Substitutions in a minibinder against a DUF4144 family protein

The target, a DUF4144 family protein from Photobacterium sanguinicancri: MVSWPAILKLEGDSELTYFASQAQWNDSDDVHQAIYSDEDMLIDVTGKIFKLLEQPTQASLSMPEPVPSSSTIQLRSDNTSLYLDQICDLIKLHQSCIGDCCIAKISFPSIKHAIQSLAPAK

The starting design, a 64-residue minibinder: PPEHISRLGLKVDIKYLRDRFEARGDEESVRAVMRVAERLRKSTAAEYVEIYYEIQALFVRLAQ

Co-folded model of the target and the binder:
């Protein structure tokens, strides 16, 4: 029950990945083909944190080998959230990572505004 | 090495290697992949090139 848009934060990486919708999340092959740890998270527009879990595939009746073990990442809420200032800090690090020179001026009135700032330009 | 090495891309490669070695029953190689995964978990972007080459060595092993 993710409130889109959301951002993907990988532990040890300052680069954030924006997702506008459930459909965009579902269509992102690399996201569903990656290994995750407990420190990786998806942060939604309300600031809620979701963990990324491998789901077992339905392999029992299919071809005997080799079968990929996972095809979809399950999102599980751990009932924790980030505050606005923490999300702004993440965005500051992201902008620094991609070489944007204006990081000292990054401030947002809400979590929604902060996350939406990462949306691709039209 | 690639012009840009992303953490997500490294995590994709690690999962693929783990799954392929598991499917062939090569538990020693699975443990080697998971050691690289733990190194990545503790790493920063400065280590990505080194981790990339560790992953390439595992791809060579998989091809054997």

The site spans the target's loop from L10 to E15, helical residues D30, V31 and Q33, the following loop through D40, and nearby E54 and S69. It mixes hydrophobic side chains, such as L10 and I35, with acidic ones. The binder meets it mainly with its first helix, using R7, L8, K11, V12, I14, K15 and R18, while M34 reaches over from the second.

All structures here are models, so take every effect on binding as a prediction. Each step is made on the current lead and compared with it.

1. Is binding lost with I14->V? No, it is predicted to be preserved. The binder's I14, on the first helix, rests against the target's I35, and valine still reaches that side chain despite being a carbon shorter. The extra carbon seems to contribute little. With nothing gained, the starting design remains the current lead.

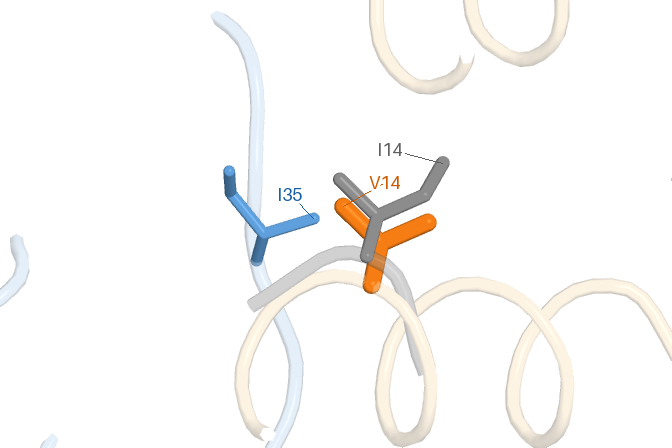
I14->V beside the target's I35, with the old side chain in gray, the new one in orange and target residues in blue. Here and below, any dashes link polar atoms that lie close in one sampled model; the description keeps to bonds found in a majority of the models.

2. Can you tell me what V12->Y + K15->R does to affinity? It leaves the predicted affinity about unchanged. Tyrosine keeps valine's contacts with the target's D30 and Q33 but gives up A34, and the binder's L8 loses D30. Arginine retains lysine's contacts, adds hydrogen bonds to the target's T72 and A34 backbone, and reaches E54. Gains and losses may cancel, or both may be unimportant. Neither substitution is kept.

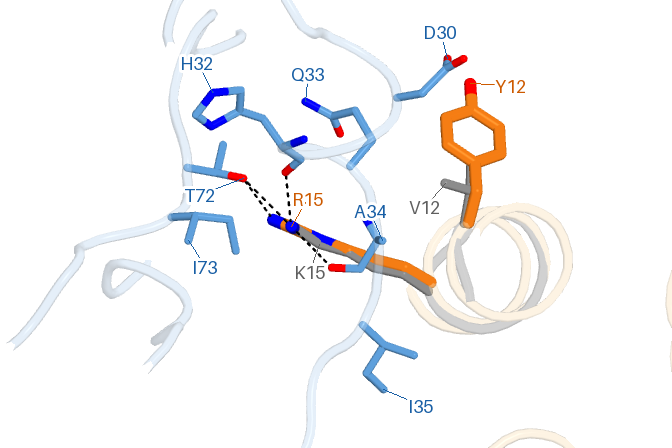
V12->Y + K15->R, with target residues including D30, Q33, A34, I35 and T72.

3. Is binding lower or higher after V12->L + R41->K? Much lower, by prediction. Leucine meets the same target residues as valine, D30, Q33 and A34, though the binder's L8 again loses D30. On the second helix, R41 only grazes the target's E11, S37 and E39, and lysine grazes just the latter two. Such modest changes do not explain so large a drop, and this step alone cannot divide the blame. The pair is discarded.

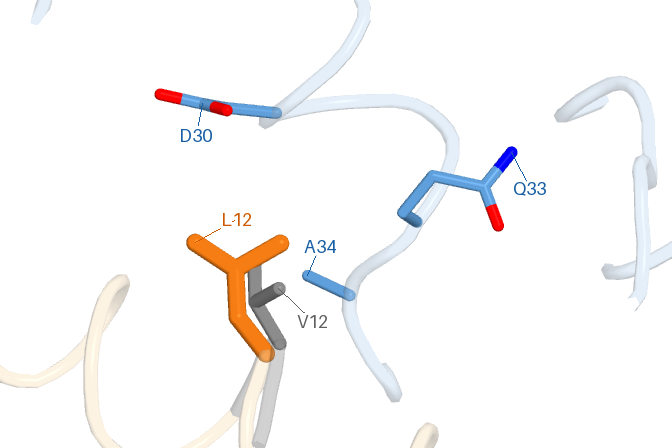
V12->L with the target's D30, Q33 and A34.

4. How would you rate L8->F: helps, hurts, or neutral? It hurts predicted binding badly. The binder's L8 lies among the target's L10, D30 and V31. Phenylalanine keeps D30 and V31 but loses L10, and the whole binder shifts, with K11 leaving the target's A34 and V12 leaving D30. The rigid ring probably cannot fit where the smaller leucine does without displacing the helix. Leucine stays.

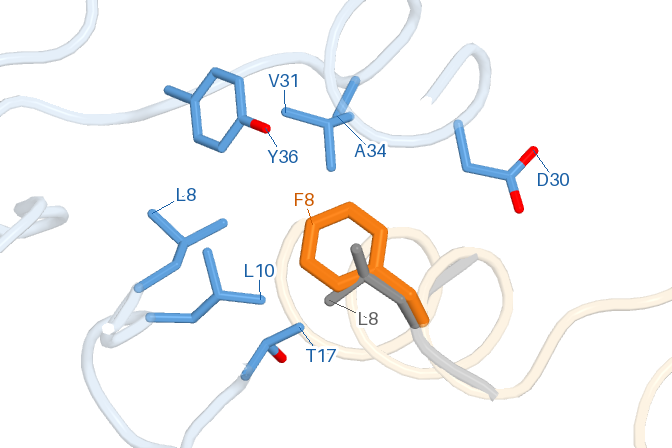
L8->F near the target's L10, D30 and V31, with the old binder laid onto the new pose.

5. Does R18->E cost any binding? Yes, predicted binding declines steeply. The binder's R18, farther along the first helix, forms a salt bridge with the target's E54. Glutamate removes that bridge and brings a like charge, which probably adds repulsion; it merely brushes I35. The binder's K15 and M34 also lose I35, and K15 loses its hydrogen bond to the target's H32 backbone. A new bond from binder H4 to target E15 does not compensate, so arginine stays.

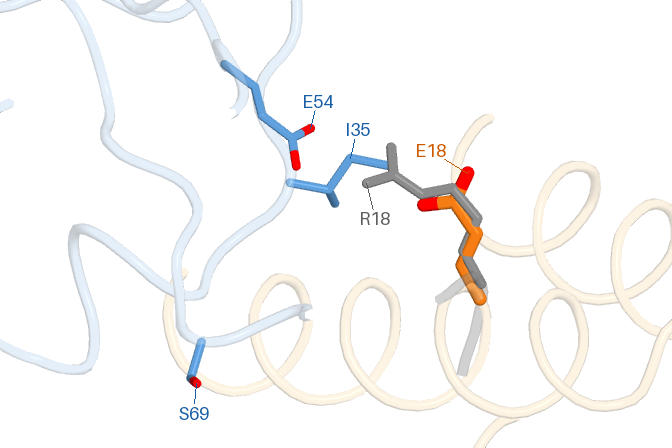
R18->E with the target's I35, E54 and S69.

6. What does V12->L do to affinity on its own? It lowers the predicted affinity. As in step 3, leucine touches the target's D30, Q33 and A34 while the binder's L8 loses D30. Leucine alone is therefore unfavorable, although the contacts do not show why. The drop is smaller than in step 3, which suggests that R41->K added to the damage there. The current lead keeps valine.

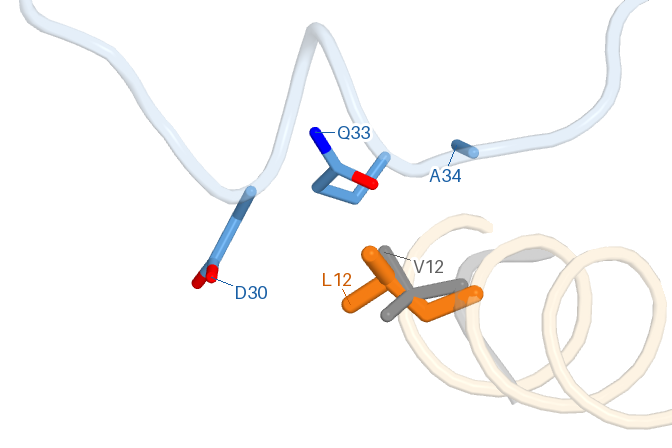
V12->L as a single substitution, with the target's D30, Q33 and A34.

7. Is binding weaker or stronger after R18->G? Weaker, the model predicts. Glycine has no side chain to offer the target's E54 and makes no lasting contact. The binder's K11 also loses the target's A34, and K15 loses Q33 and its bond to the H32 backbone. The penalty is milder than with glutamate, as we would expect if removing an attraction costs less than replacing it with repulsion. The substitution is dropped.

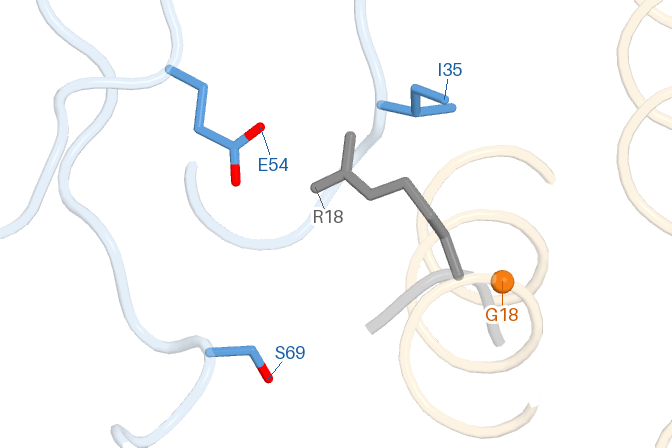
R18->G with the target's I35, E54 and S69.

8. Does I14->Y + R18->N help, hurt, or make no difference? It hurts severely in the prediction. The model cannot place this binder reliably, so there are no new contacts to read. Asparagine lacks the charge for a salt bridge with the target's E54, and tyrosine might crowd the target's I35, where isoleucine sat. Either could contribute, and neither is carried forward.

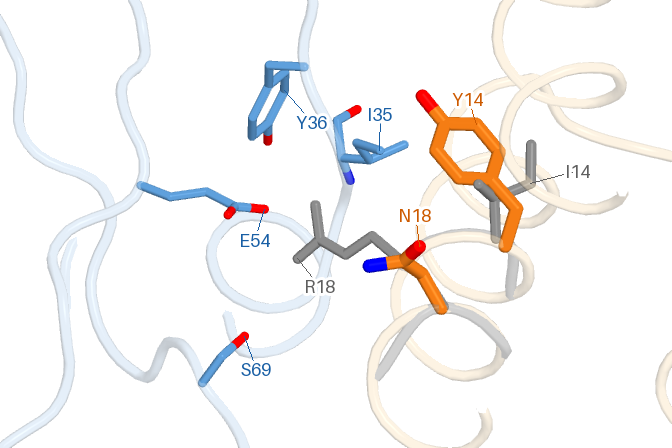
I14->Y + R18->N laid onto the earlier design's pose, with the target's I35, Y36, E54 and S69.

9. Is binding lost with V12->I? No, the computed binding holds about steady. Isoleucine touches the target's D30, Q33 and A34, and the binder's L8 loses D30, just as with leucine. That loss therefore cannot by itself explain leucine's penalty. Two isomers can share the same neighbors and fare differently, perhaps through details of shape. The starting design is still the current lead.

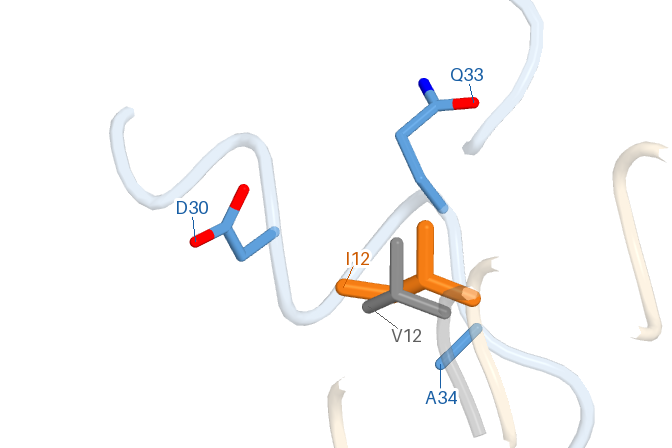
V12->I with the target's D30, Q33 and A34.

10. Tell me, what does M34->E do to affinity? It lowers it, according to the model. The binder's M34 extends from the second helix to the target's I35, whereas glutamate finds no stable partner. A flexible, nonpolar methionine suits an isoleucine surface, and a carboxylate probably prefers to stay in water, especially beside so acidic a site. Methionine stays.

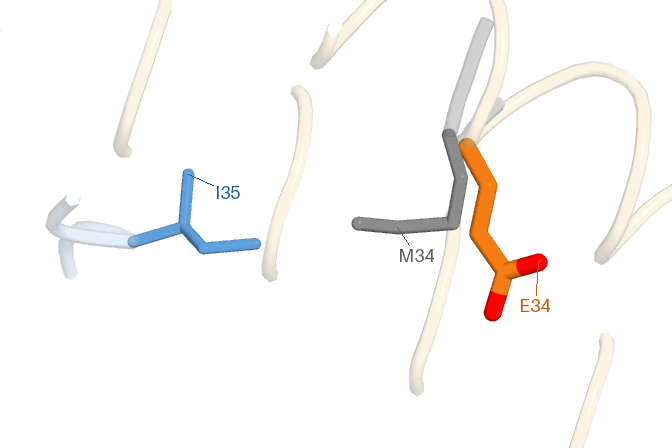
M34->E beside the target's I35.

11. Is binding lower or higher after R41->N? It is predicted to be higher. Arginine sits at the edge of the interface, skimming the target's E11, S37 and E39, and asparagine skims only E11 and S37. Elsewhere, the binder's K15 loses its hydrogen bond to the target's H32 backbone. No new contact accounts for the improvement. The N41 design becomes the current lead.

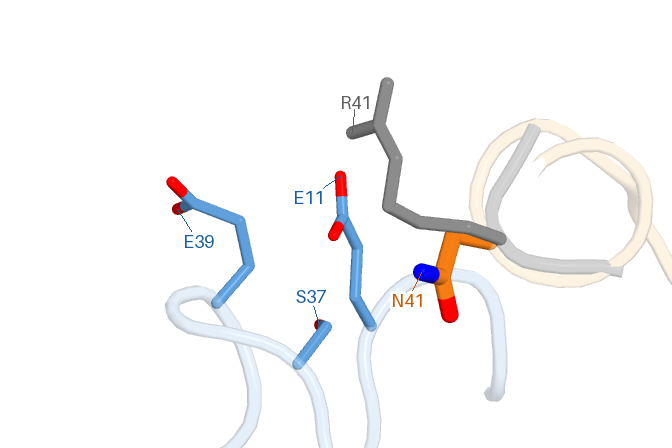
R41->N with the target's E11, S37 and E39.

12. How do you rate K15->G: helpful, harmful, or neutral? Helpful, by prediction. Lysine lies against the target's Q33, A34 and I35, while glycine only just reaches Q33 and I35. The neighbors rearrange: the binder's L8 trades the target's D30 and V31 for the target's L8 and Y36, binder H4 hydrogen bonds to E15, and K11 stops packing against I35. Glycine usually destabilizes a helix, but removing a long side chain may let this one settle into better hydrophobic contact. G15 joins N41 in the current lead.

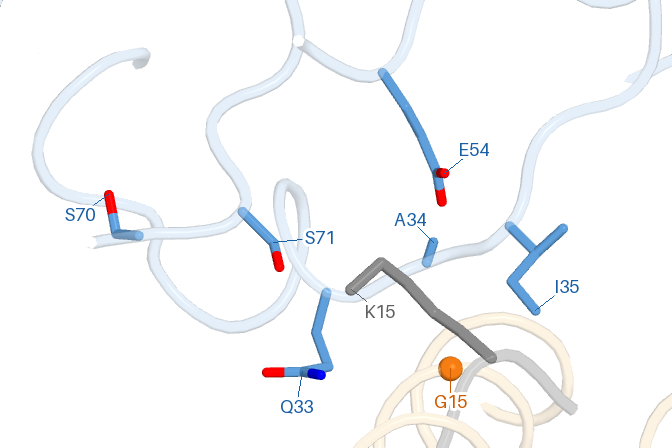
K15->G with target residues including Q33, A34, I35 and E54.

13. Is any binding lost with R18->Y? Yes, predicted binding declines. In the current lead, R18 both leans on the target's I35 and pairs with E54. Tyrosine does neither, and a contact gained between the binder's I14 and I35 does not make up the difference. Since bulk fails to stand in for arginine, positive charge and reach are probably what matter. R18 is retained.

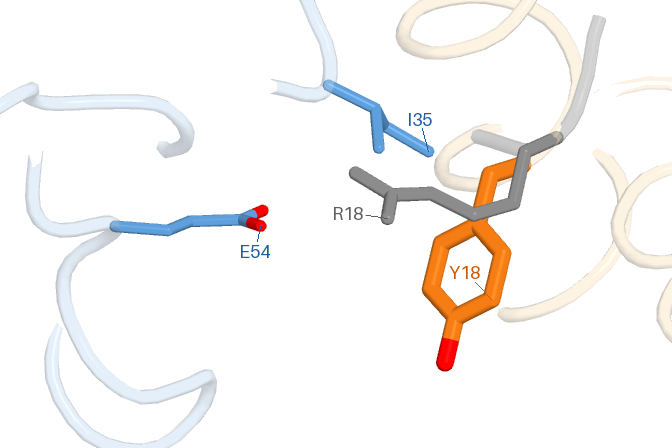
R18->Y with the target's I35 and E54.

14. Can you say what Y16->F does to affinity? It leaves the modeled affinity essentially unchanged. The binder's Y16, on the first helix, lies against the target's Q33, and phenylalanine does the same. The two differ only by a hydroxyl, so that group appears dispensable here. The current lead is unchanged.

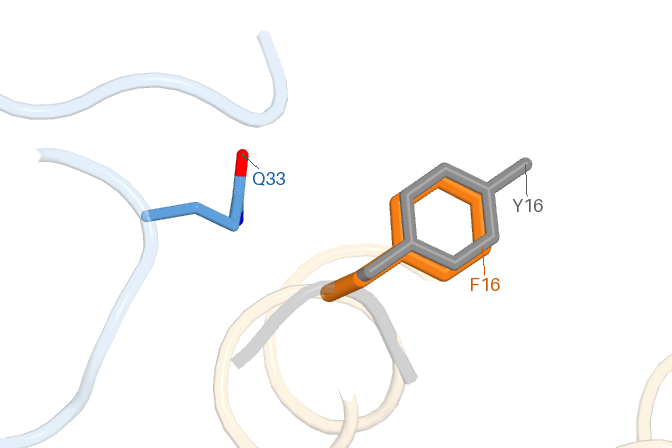
Y16->F beside the target's Q33.

15. Is binding weaker or stronger after K11->R? It is expected to be weaker. The binder's K11 touches the target's L10, hydrogen bonds to the I35 backbone and forms a salt bridge with D40. Arginine keeps those polar links and adds contact with I35, as does the binder's I14. However, it loses L10, and the binder's L8 loses the target's Y36. The broader guanidinium group may disturb the hydrophobic packing even though the charge is conserved. Lysine stays.

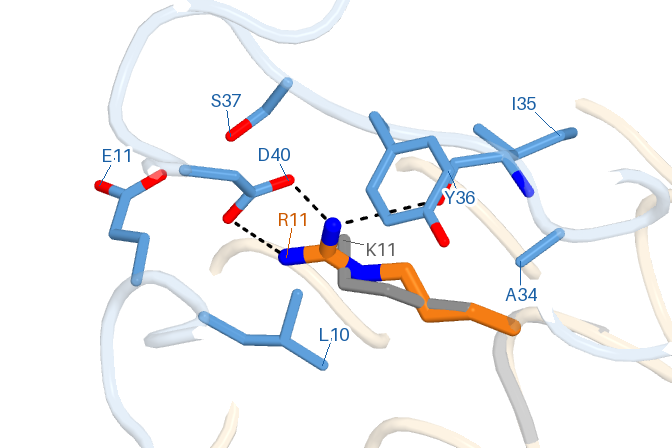
K11->R with target residues including L10, I35, Y36 and D40.

16. Would you rate V12->I + Y16->Q as helping, hurting, or neutral? It helps predicted binding. Isoleucine keeps the target's D30 and A34 and exchanges Q33 for the hydrophobic V31. Glutamine stays against Q33 and adds a hydrogen bond to it, as its amide is well suited to do. The binder's D19 gives up its own bond to Q33 and touches the target's S69. V12->I was neutral in step 9, but on a different background, so neither substitution can take the credit alone. Both enter the current lead.

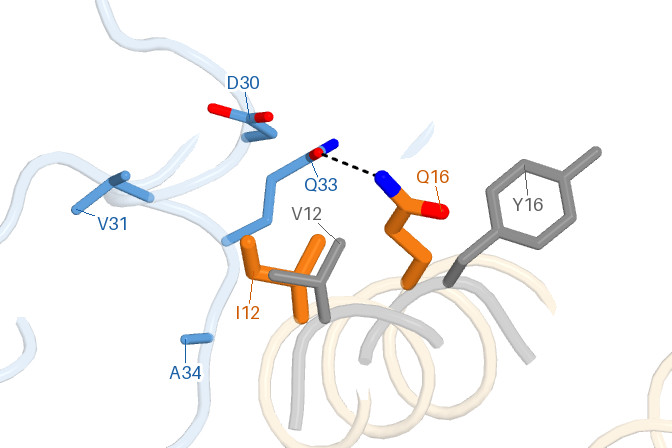
V12->I + Y16->Q with the target's D30, V31, Q33 and A34.

17. Does S6->H cost any binding? Yes, binding declines in the model. Serine, in the loop before the binder's first helix, has only a glancing contact with the target's E15. Histidine presses against E15, and the binder's R7 gains a backbone hydrogen bond to D13, but D19 loses the target's S69. A larger residue at one end may tilt the helix away at the other, though the contacts leave the cause uncertain. Serine stays.

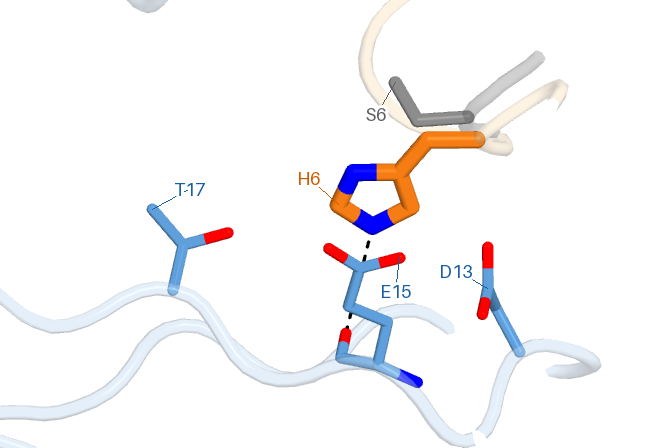
S6->H with the target's D13, E15 and T17.

18. What does N41->R do to affinity? It leaves the predicted affinity about where it was. Asparagine hardly reaches the target's S37, whereas the restored arginine forms a salt bridge with E11. The target's Y36 now meets the binder's K11 instead of its L8, and D19 loses S69. The bridge may be offset by those losses. Evidently the advantage of asparagine in step 11 depends on the surrounding design. N41 is kept.

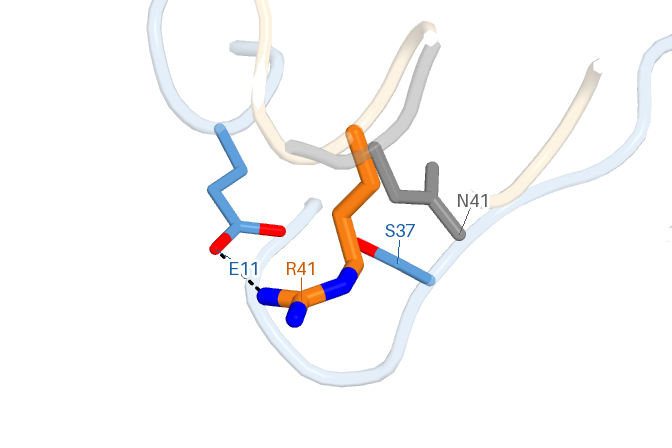
N41->R with the target's E11 and S37.

The best design overall comes from step 16 and carries V12->I + K15->G + Y16->Q + R41->N. It is predicted to bind far better than the start, with a confidently modeled interface.

Its sequence: PPEHISRLGLKIDIGQLRDRFEARGDEESVRAVMRVAERLNKSTAAEYVEIYYEIQALFVRLAQ

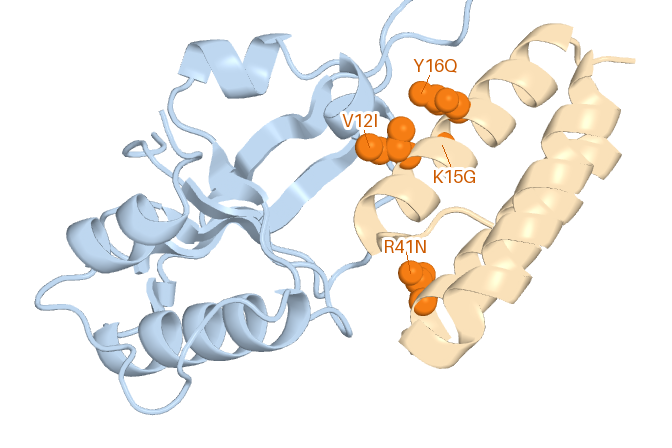
The final complex, with the target in pale blue, the binder in pale orange and the side chains that differ from the start as orange spheres.

What, then, does this target want? The predictions favor a helix with hydrophobic contacts held between well-placed positive charges. On the binder, position 8 favors leucine, against the target's L8, L10, T17 and Y36. Position 11 favors lysine, which joins L10, the I35 backbone and D40. Position 18 favors arginine for E54, and position 34 a nonpolar methionine for I35. The binder's R7 and H4 engage the target's L10 to E15 loop, although neither was varied.

Around that core, the predictions favor glycine at 15, and isoleucine at 12 together with glutamine at 16, facing the target's D30 to A34. Position 14 tolerates valine, and the preference at 41 depends on context. They disfavor phenylalanine at 8, arginine at 11, leucine at 12, histidine at 6, glutamate at 34 and every replacement tried for R18. Added contacts alone are a poor guide to predicted binding here, so check what each substitution does to the fit of the whole helix.